# Editing a minibinder against a Sulfolobaceae clan AA aspartic protease

The binder covers a largely hydrophobic surface of strands and loops on a clan AA aspartic protease from Sulfolobaceae. An exposed strand edge offers backbone hydrogen bonds, with aromatic and aliphatic side chains lying beside it.

Target sequence: MRIRAKINDLEDWFTIDTGFSGEIMVNYEIFDKIPFPTFNAGFVCITENECYAAFGKISTLRILGNEINTVVLWIPQLDENLIGEGALIKLGLVINYKDLNVLDP

Starting minibinder, 63 residues: RMVFNLDPEAAVEDFKEYLSDMSLEKFKEEMEEILDLYRGYNEDVYEYVKEKLEEYYEERKKQ

The two are predicted to dock like this:
């Protein structure tokens, strides 16, 4: 399931991934263009023993008419646009599996 | 399943390095921008980053 979201001034398709515990992950193309210094945000573990460095920038995130500031992640080994469980919780968004969309109730 | 583990201590060290070459005026301006944007993320992390960056700012003022 994919939706449109905007990071800073860039709009792209993002995959909804409730298995990702963070808020937002972006590919390098989006990450590079965010006007913020890169910092070490921590790490993402895909198994108990397989973890990758996560780099961060602070940026605006716009989804479904909502706007928040968030730590945007880039993990070079994954290099994907994902909206995680953290963003869904923070924004109070609902996944509608009947119609296969995301709602702001 | 992908579990993100936030490391605010590592982030602060990068912020300190970023700020280290700035004048006190620019330092304060950039620090306030970082804290303002970070405030929207997570309150506990914001308070930690704020404490550490303000401590560093005060150290710079003594130089």
């Amino acid at each position: 399931m994919r939706i449109r979201a905007k990071i800073n001034d860039l709009e792209d398709w993002f995959t909804i991934d409730t298995g990702f515990s963070g808020e937002i992950m972006v590919n390098y193309e989006i990450f590079d263009k965010i006007p913020f210094p890169t910092f070490n945000a921590g790490f993402v573990c895909i198994t108990e023993n397989e973890c990758y460095a996560a780099f961060g920038k602070i940026s605006t995130l716009r989804i479904l008419g909502n706007e928040i500031n968030t730590v945007v992640l880039w993990i070079p080994q994954l290099d994907e646009n994902l909206i995680g469980e953290g963003a869904l919780i923070k924004l109070g968004l609902v996944i509608n599996y009947k119609d296969l969309n995301v709602l702001d109730p | 399943r992908m579990v993100f583990n936030l490391d605010p201590e590592a982030a602060v060290e990068d912020f300190k390095e970023y700020l280290s070459d700035m004048s006190l005026e620019k330092f304060k301006e950039e620090m306030e921008e970082i804290l303002d944007l970070y405030r929207g993320y997570n309150e506990d992390v914001y308070e930690y980053v704020k404490e550490k960056l303000e401590e560093y700012y005060e150290e710079r003022k003594k130089q």

The binder's N-terminal strand pairs with that edge at target C45. Its first helix lies against target F36 and F39, and its second helix and the following loop reach target I58 and V71. Nothing here has been assayed; all structures and effects on binding are model predictions. Each trial edits the best design so far, called the parent, which is replaced only when a variant improves on it.

## Trial 1: V to I at position 3

Binder V3, in the strand, pairs its backbone with target C45. In the variant, predicted recognition of the target is far poorer. No reliable binding arrangement emerges, so contacts cannot explain the cost of one extra carbon.

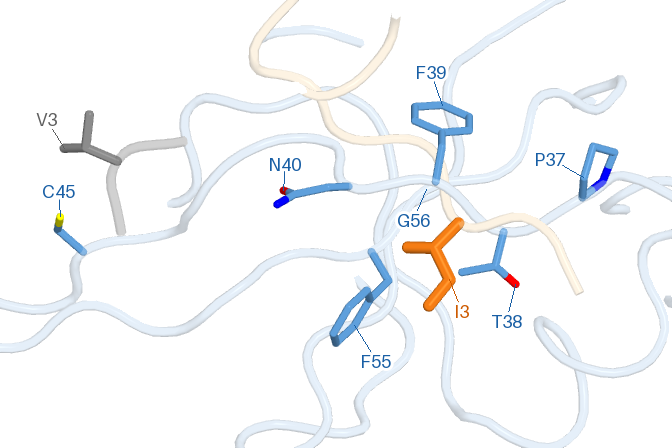
V to I at position 3, overlaid on the parent's pose, with the old side chain gray, the new one orange, and target residues including F39, N40 and C45 blue. Throughout, dashed lines are the polar contacts of just the one model drawn; the text goes by what most predictions agree on, which may be fewer bonds.

## Trial 2: F to I at position 15

Binder F15, in the first helix, rests against target F36 and F39. The predicted effect on binding is strongly unfavorable. The variant cannot be placed with confidence, perhaps because isoleucine lacks the reach and flat face this aromatic cluster needs.

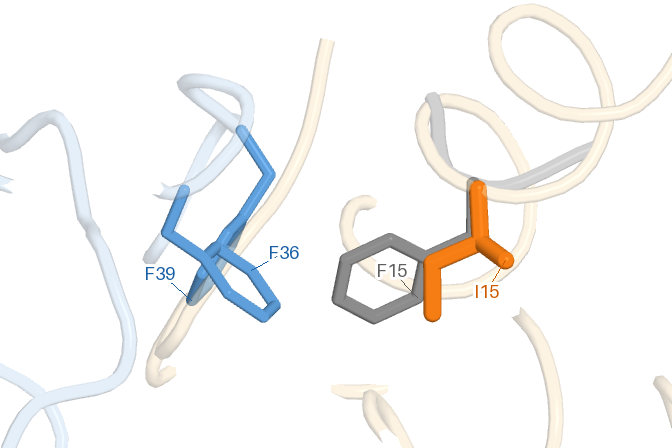
F to I at position 15, overlaid on the parent's pose beside target F36 and F39.

## Trial 3: F to V at position 4

Binder F4, in the strand, contacts target G22, A41, V44 and L73. The edit greatly improves modelled binding and is carried forward. V4 retains a backbone hydrogen bond to target S21 and packing with G22 and L73, while exchanging A41 and V44 for target F20. A compact, strand-favoring side chain probably fits this site better.

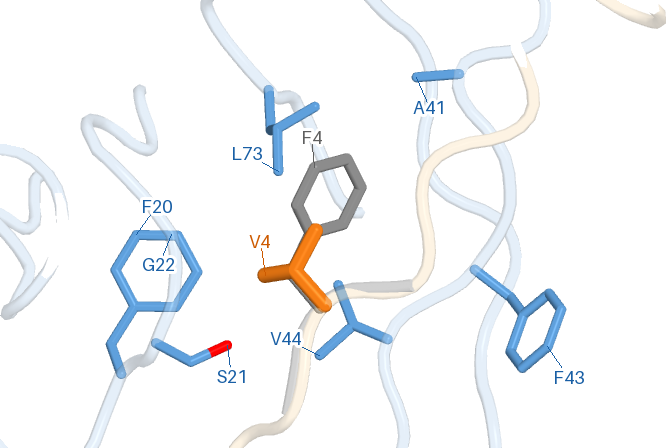
F to V at position 4, among target F20, G22, V44 and L73.

## Trial 4: Y to F at position 38

Binder Y38, in the second helix, leans on target I58. With the parent as baseline, the edit lowers predicted affinity. F38 adds contact with target F39, but backbone hydrogen bonds to target A41, N40 and N69 disappear elsewhere, suggesting that losing the hydroxyl shifts the binder's seating.

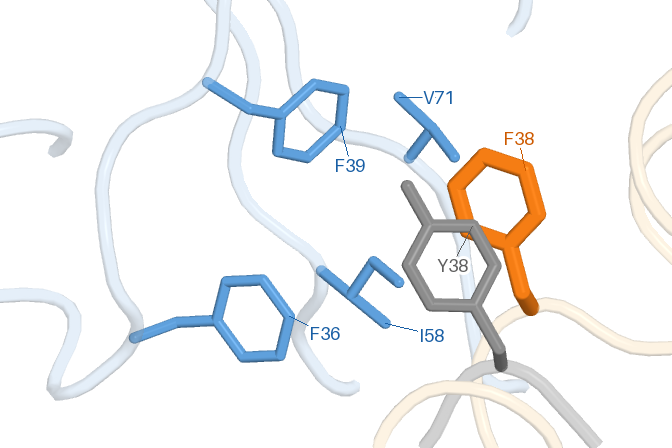
Y to F at position 38, near target F39 and I58.

## Trial 5: Y to G at position 41

Binder loop residue Y41 touches target N69, T70 and V71 and makes a backbone hydrogen bond to target K90. Engagement is expected to fade sharply. No dependable complex is obtained; in this parent, the loop may rely on tyrosine's packing or its more restricted backbone.

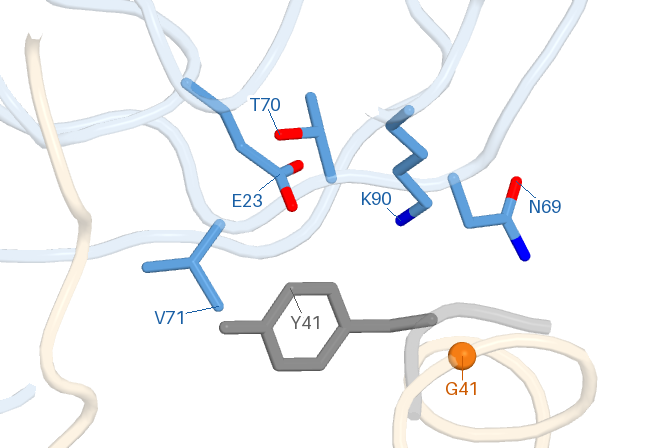
Y to G at position 41, overlaid on the parent's pose near target N69, T70, V71 and K90.

## Trial 6: R to K at position 1

The binder's terminal R1 forms a salt bridge with target E85. Predicted recognition stays intact. K1 only grazes target G19, C45 and I46, so the lost bridge seems to contribute little.

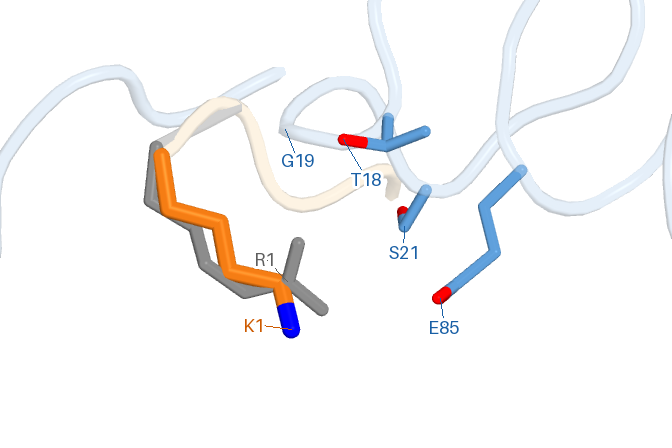
R to K at position 1, near target G19 and E85.

## Trial 7: L to A at position 37

Binder L37, in the second helix, contacts target F36 and I58, with a backbone hydrogen bond to target N69. The computed verdict is strongly favorable, and the variant becomes the parent. A37 sits against target I58, N69 and T70 and makes a backbone hydrogen bond to target K90. Binder D36 now bonds to target N69 and binder Y18 reaches target F36, although some other contacts lapse. The small, helix-favoring alanine probably lets the helix settle closer.

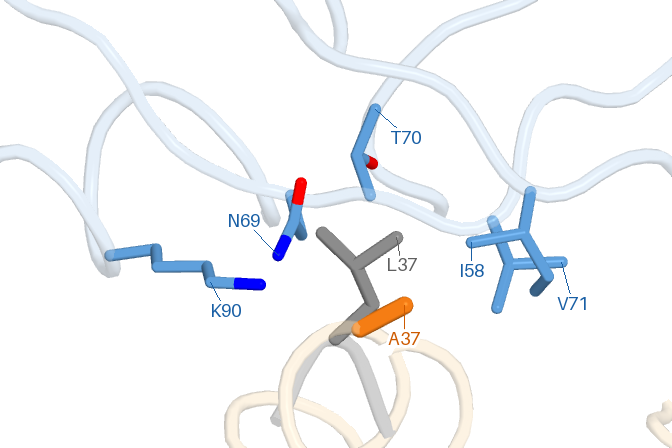
L to A at position 37, with the earlier binder overlaid on the new pose near target I58, N69, T70 and K90.

## Trial 8: R to K at position 1, A to T at position 11, F to V at position 27

Binder R1 bonds to target G19 and E85. In the helices, A11 touches target F39, while F27 has no consistent target partner. Together the edits do essentially nothing to modelled binding. K1 loses both bonds, T11 keeps its packing and hydrogen-bonds to the backbone of target N40, and V27 stays unengaged. The changes may be minor or may cancel.

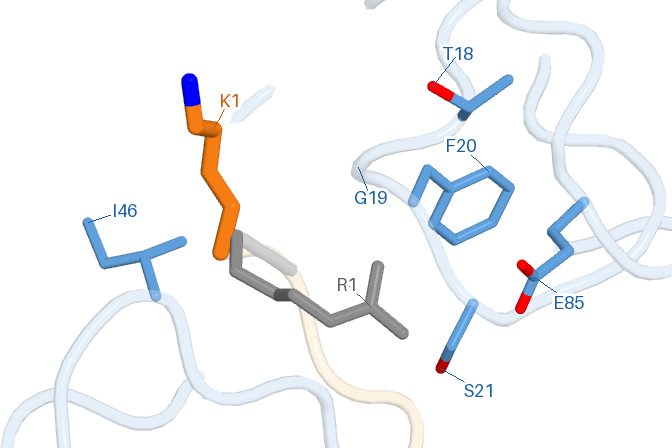
R to K at position 1, beside target G19, I46 and E85.

## Trial 9: R to K at position 1, E to D at position 33, R to L at position 39

Besides R1's bonds, the binder has hydrogen bonds from helical E33 to target N69 and from loop residue R39 to target K90. Predicted affinity stays at baseline. All these bonds go, but binder D36 gains a backbone bond to target K90, which may compensate.

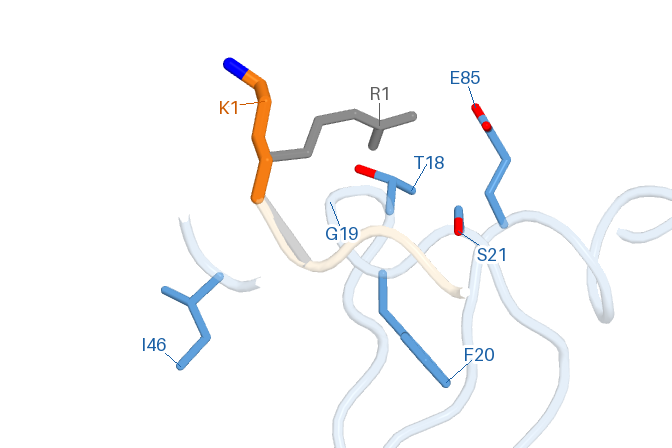
R to K at position 1, with target G19, F20 and E85.

## Trial 10: N to H at position 5, L to F at position 6, R to E at position 39

In the binder's strand, N5 pairs with target F43 and L6 brushes target A41 and G42; loop residue R39 bonds to target K90. Engagement is expected to remain steady. H5 keeps the pairing and adds target C45, F6 remains peripheral, and E39 keeps its bond despite the charge reversal. Bonds made through the backbone plausibly explain this tolerance.

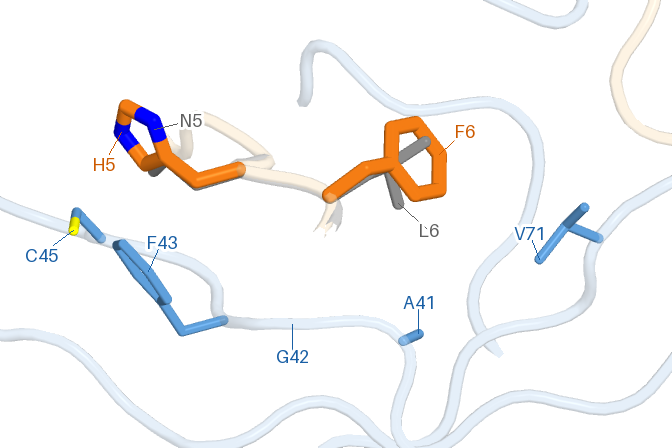
N to H at position 5 and L to F at position 6, along target A41, G42, F43 and C45.

## Trial 11: M to G at position 2, L to K at position 6, A to E at position 37

Binder M2, just before the strand, nestles among target F20, V44, I46 and L82. L6 is peripheral, and A37 meets target I58, N69 and T70. Predicted recognition is far poorer, and no trustworthy placement results. Emptying a hydrophobic site or crowding a charge against target I58 could each be responsible, but neither is tested alone.

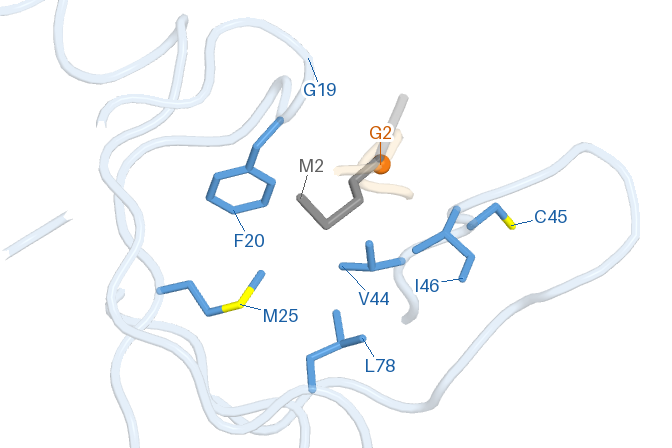
M to G at position 2, among target F20, V44 and I46.

## Trial 12: M to L at position 2, D to Q at position 7, E to R at position 33

Binder M2 fills its hydrophobic site and pairs with the backbone of target G19 and S21. Loop residue D7 pairs with target A41, and E33 bonds to target N69. The computed effect on binding is neutral. L2 and Q7 preserve the backbone bonds, while R33 moves to target F36. Leucine still meets target F20, V44 and I46 and appears an adequate substitute.

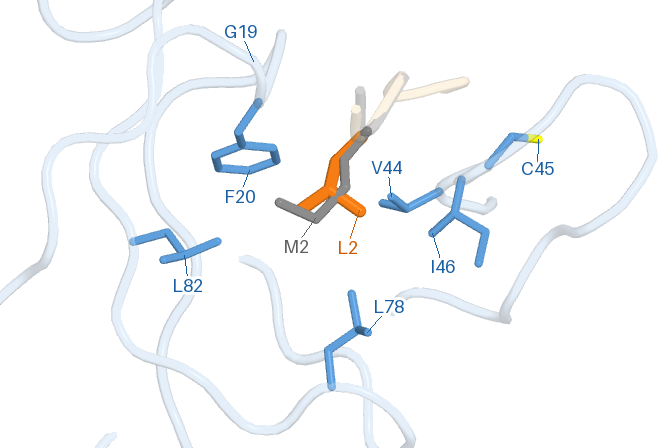
M to L at position 2, among target F20, V44, I46 and L78.

## Trial 13: N to V at position 5

Binder N5 both pairs with and lies against target F43. Relative to the parent, predicted binding is essentially unchanged. V5 loses the packing but keeps the backbone bond, which is probably the more important contact.

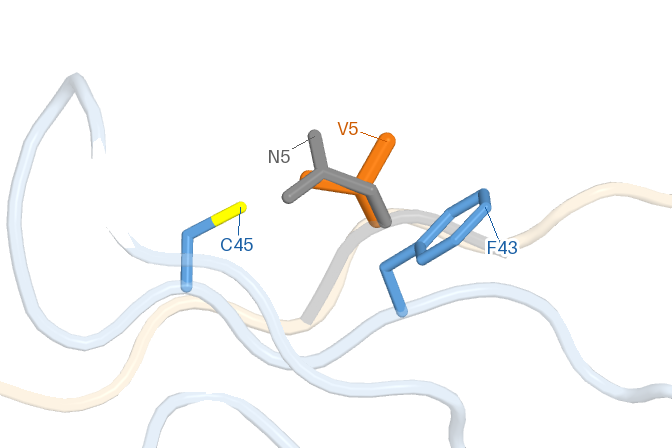
N to V at position 5, beside target F43 and C45.

## Trial 14: Y to F at position 41

Binder Y41 now touches target E23 and V71 and hydrogen-bonds to the latter's backbone. The edit keeps predicted affinity at baseline. F41 exchanges these contacts for target G86, suggesting that this parent depends little on them.

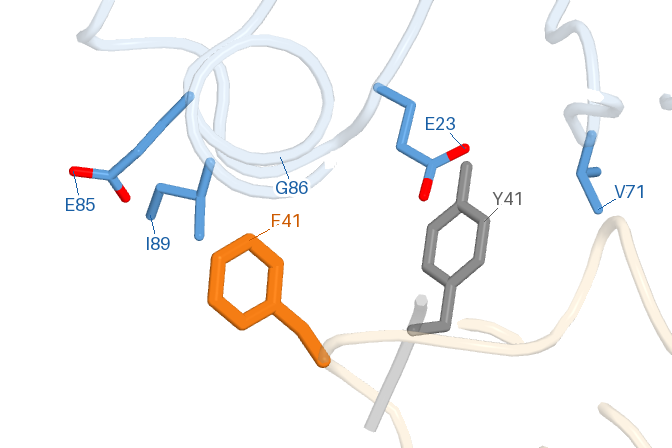
Y to F at position 41, near target E23, V71 and G86.

## Trial 15: R to W at position 1, M to T at position 2, G to K at position 40

Binder R1 bonds to target G19 and E85, M2 occupies the hydrophobic site, and loop residue G40 skims target E23 and K90. Modelled engagement fades greatly. W1 takes over the site, T2 loses the backbone bonds to target G19 and S21, and K40 touches target N69. Binder V4 also loses its bond to target S21. Filling the site apparently cannot replace proper backbone alignment, though no single edit can be blamed.

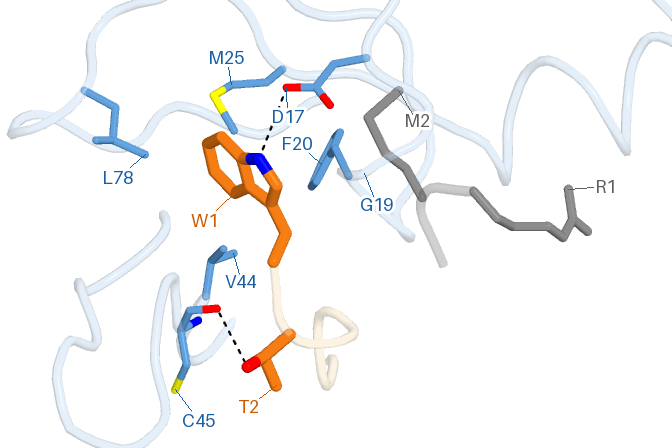
M to T at position 2 and R to W at position 1, with the earlier binder overlaid on the new pose near target G19, F20 and V44.

## Trial 16: R to K at position 1, Y to G at position 41, N to D at position 42

Binder R1 bonds to target G19 and E85, Y41 meets target E23 and V71, and neighboring N42 has no lasting contact. Predicted recognition is better, and all three edits are carried forward. K1 and G41 make only glancing contact and D42 none that persists, so contacts do not explain the gain. Glycine's contrasting result in trial 5 may reflect the accompanying edits, or reduced reliance on Y41 once A37 seats the helix.

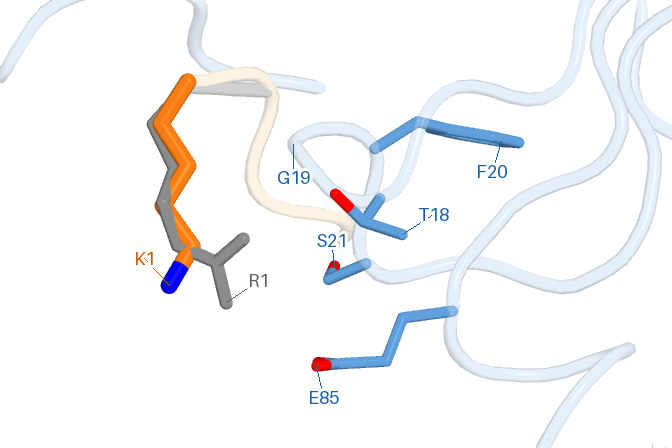
R to K at position 1, near target G19, S21 and E85.

## Trial 17: D to N at position 7

Binder D7 pairs its backbone with target A41. The prediction for binding is neutral. N7 keeps that bond, so the charge appears dispensable.

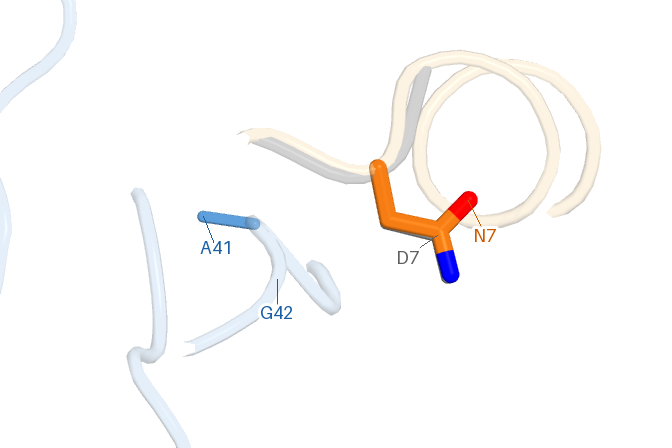
D to N at position 7, beside target A41 and G42.

## Trial 18: V to F at position 4

Binder V4 contacts target F20, G22 and L73. Restoring phenylalanine reduces predicted binding, so valine stays. F4 regains target A41 and V44 but loses target F20, supporting the inference that fit matters more than bulk here.

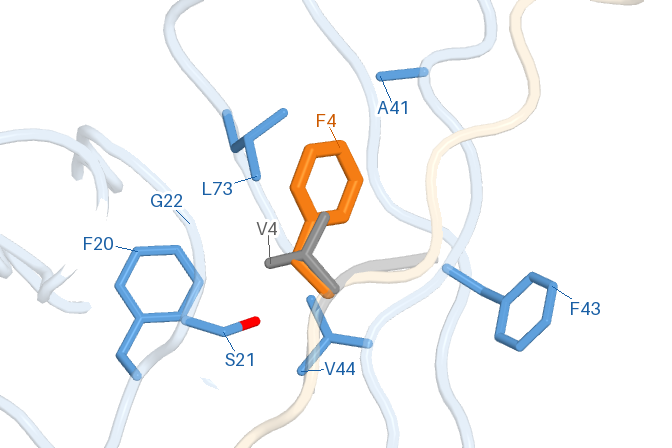
V to F at position 4, among target F20, A41, V44 and L73.

## The final design and the target's preferences

The best design comes from trial 16 and is predicted to bind far better than the start. It carries R to K at position 1, F to V at position 4, L to A at position 37, Y to G at position 41 and N to D at position 42.

Final sequence: KMVVNLDPEAAVEDFKEYLSDMSLEKFKEEMEEILDAYRGGDEDVYEYVKEKLEEYYEERKKQ

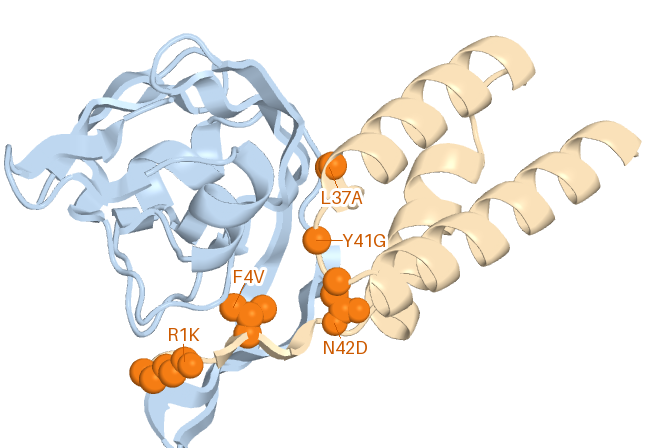
The final complex, with the target pale blue, the binder pale orange, and side chains that differ from the start as orange spheres.

The predictions favor a binder whose residues 2 to 7 make backbone hydrogen bonds with target G19, S21, A41, F43 and C45. Along this stretch they favor methionine or leucine at position 2 and valine at positions 3 and 4. In the helices they favor phenylalanine at 15 against target F36 and F39, alanine at 37 against target I58, N69 and T70, and tyrosine at 38.

Binder positions 5, 7, 33 and 39 tolerate the substitutions tried, and position 1 does not need its salt bridge. The predictions discourage extra bulk at 3, 4 or 37, isoleucine at 15, loss of the hydroxyl at 38, and combinations that dislodge residue 2. Glycine at 41 depends on context and is favored here only alongside binder K1, A37 and D42.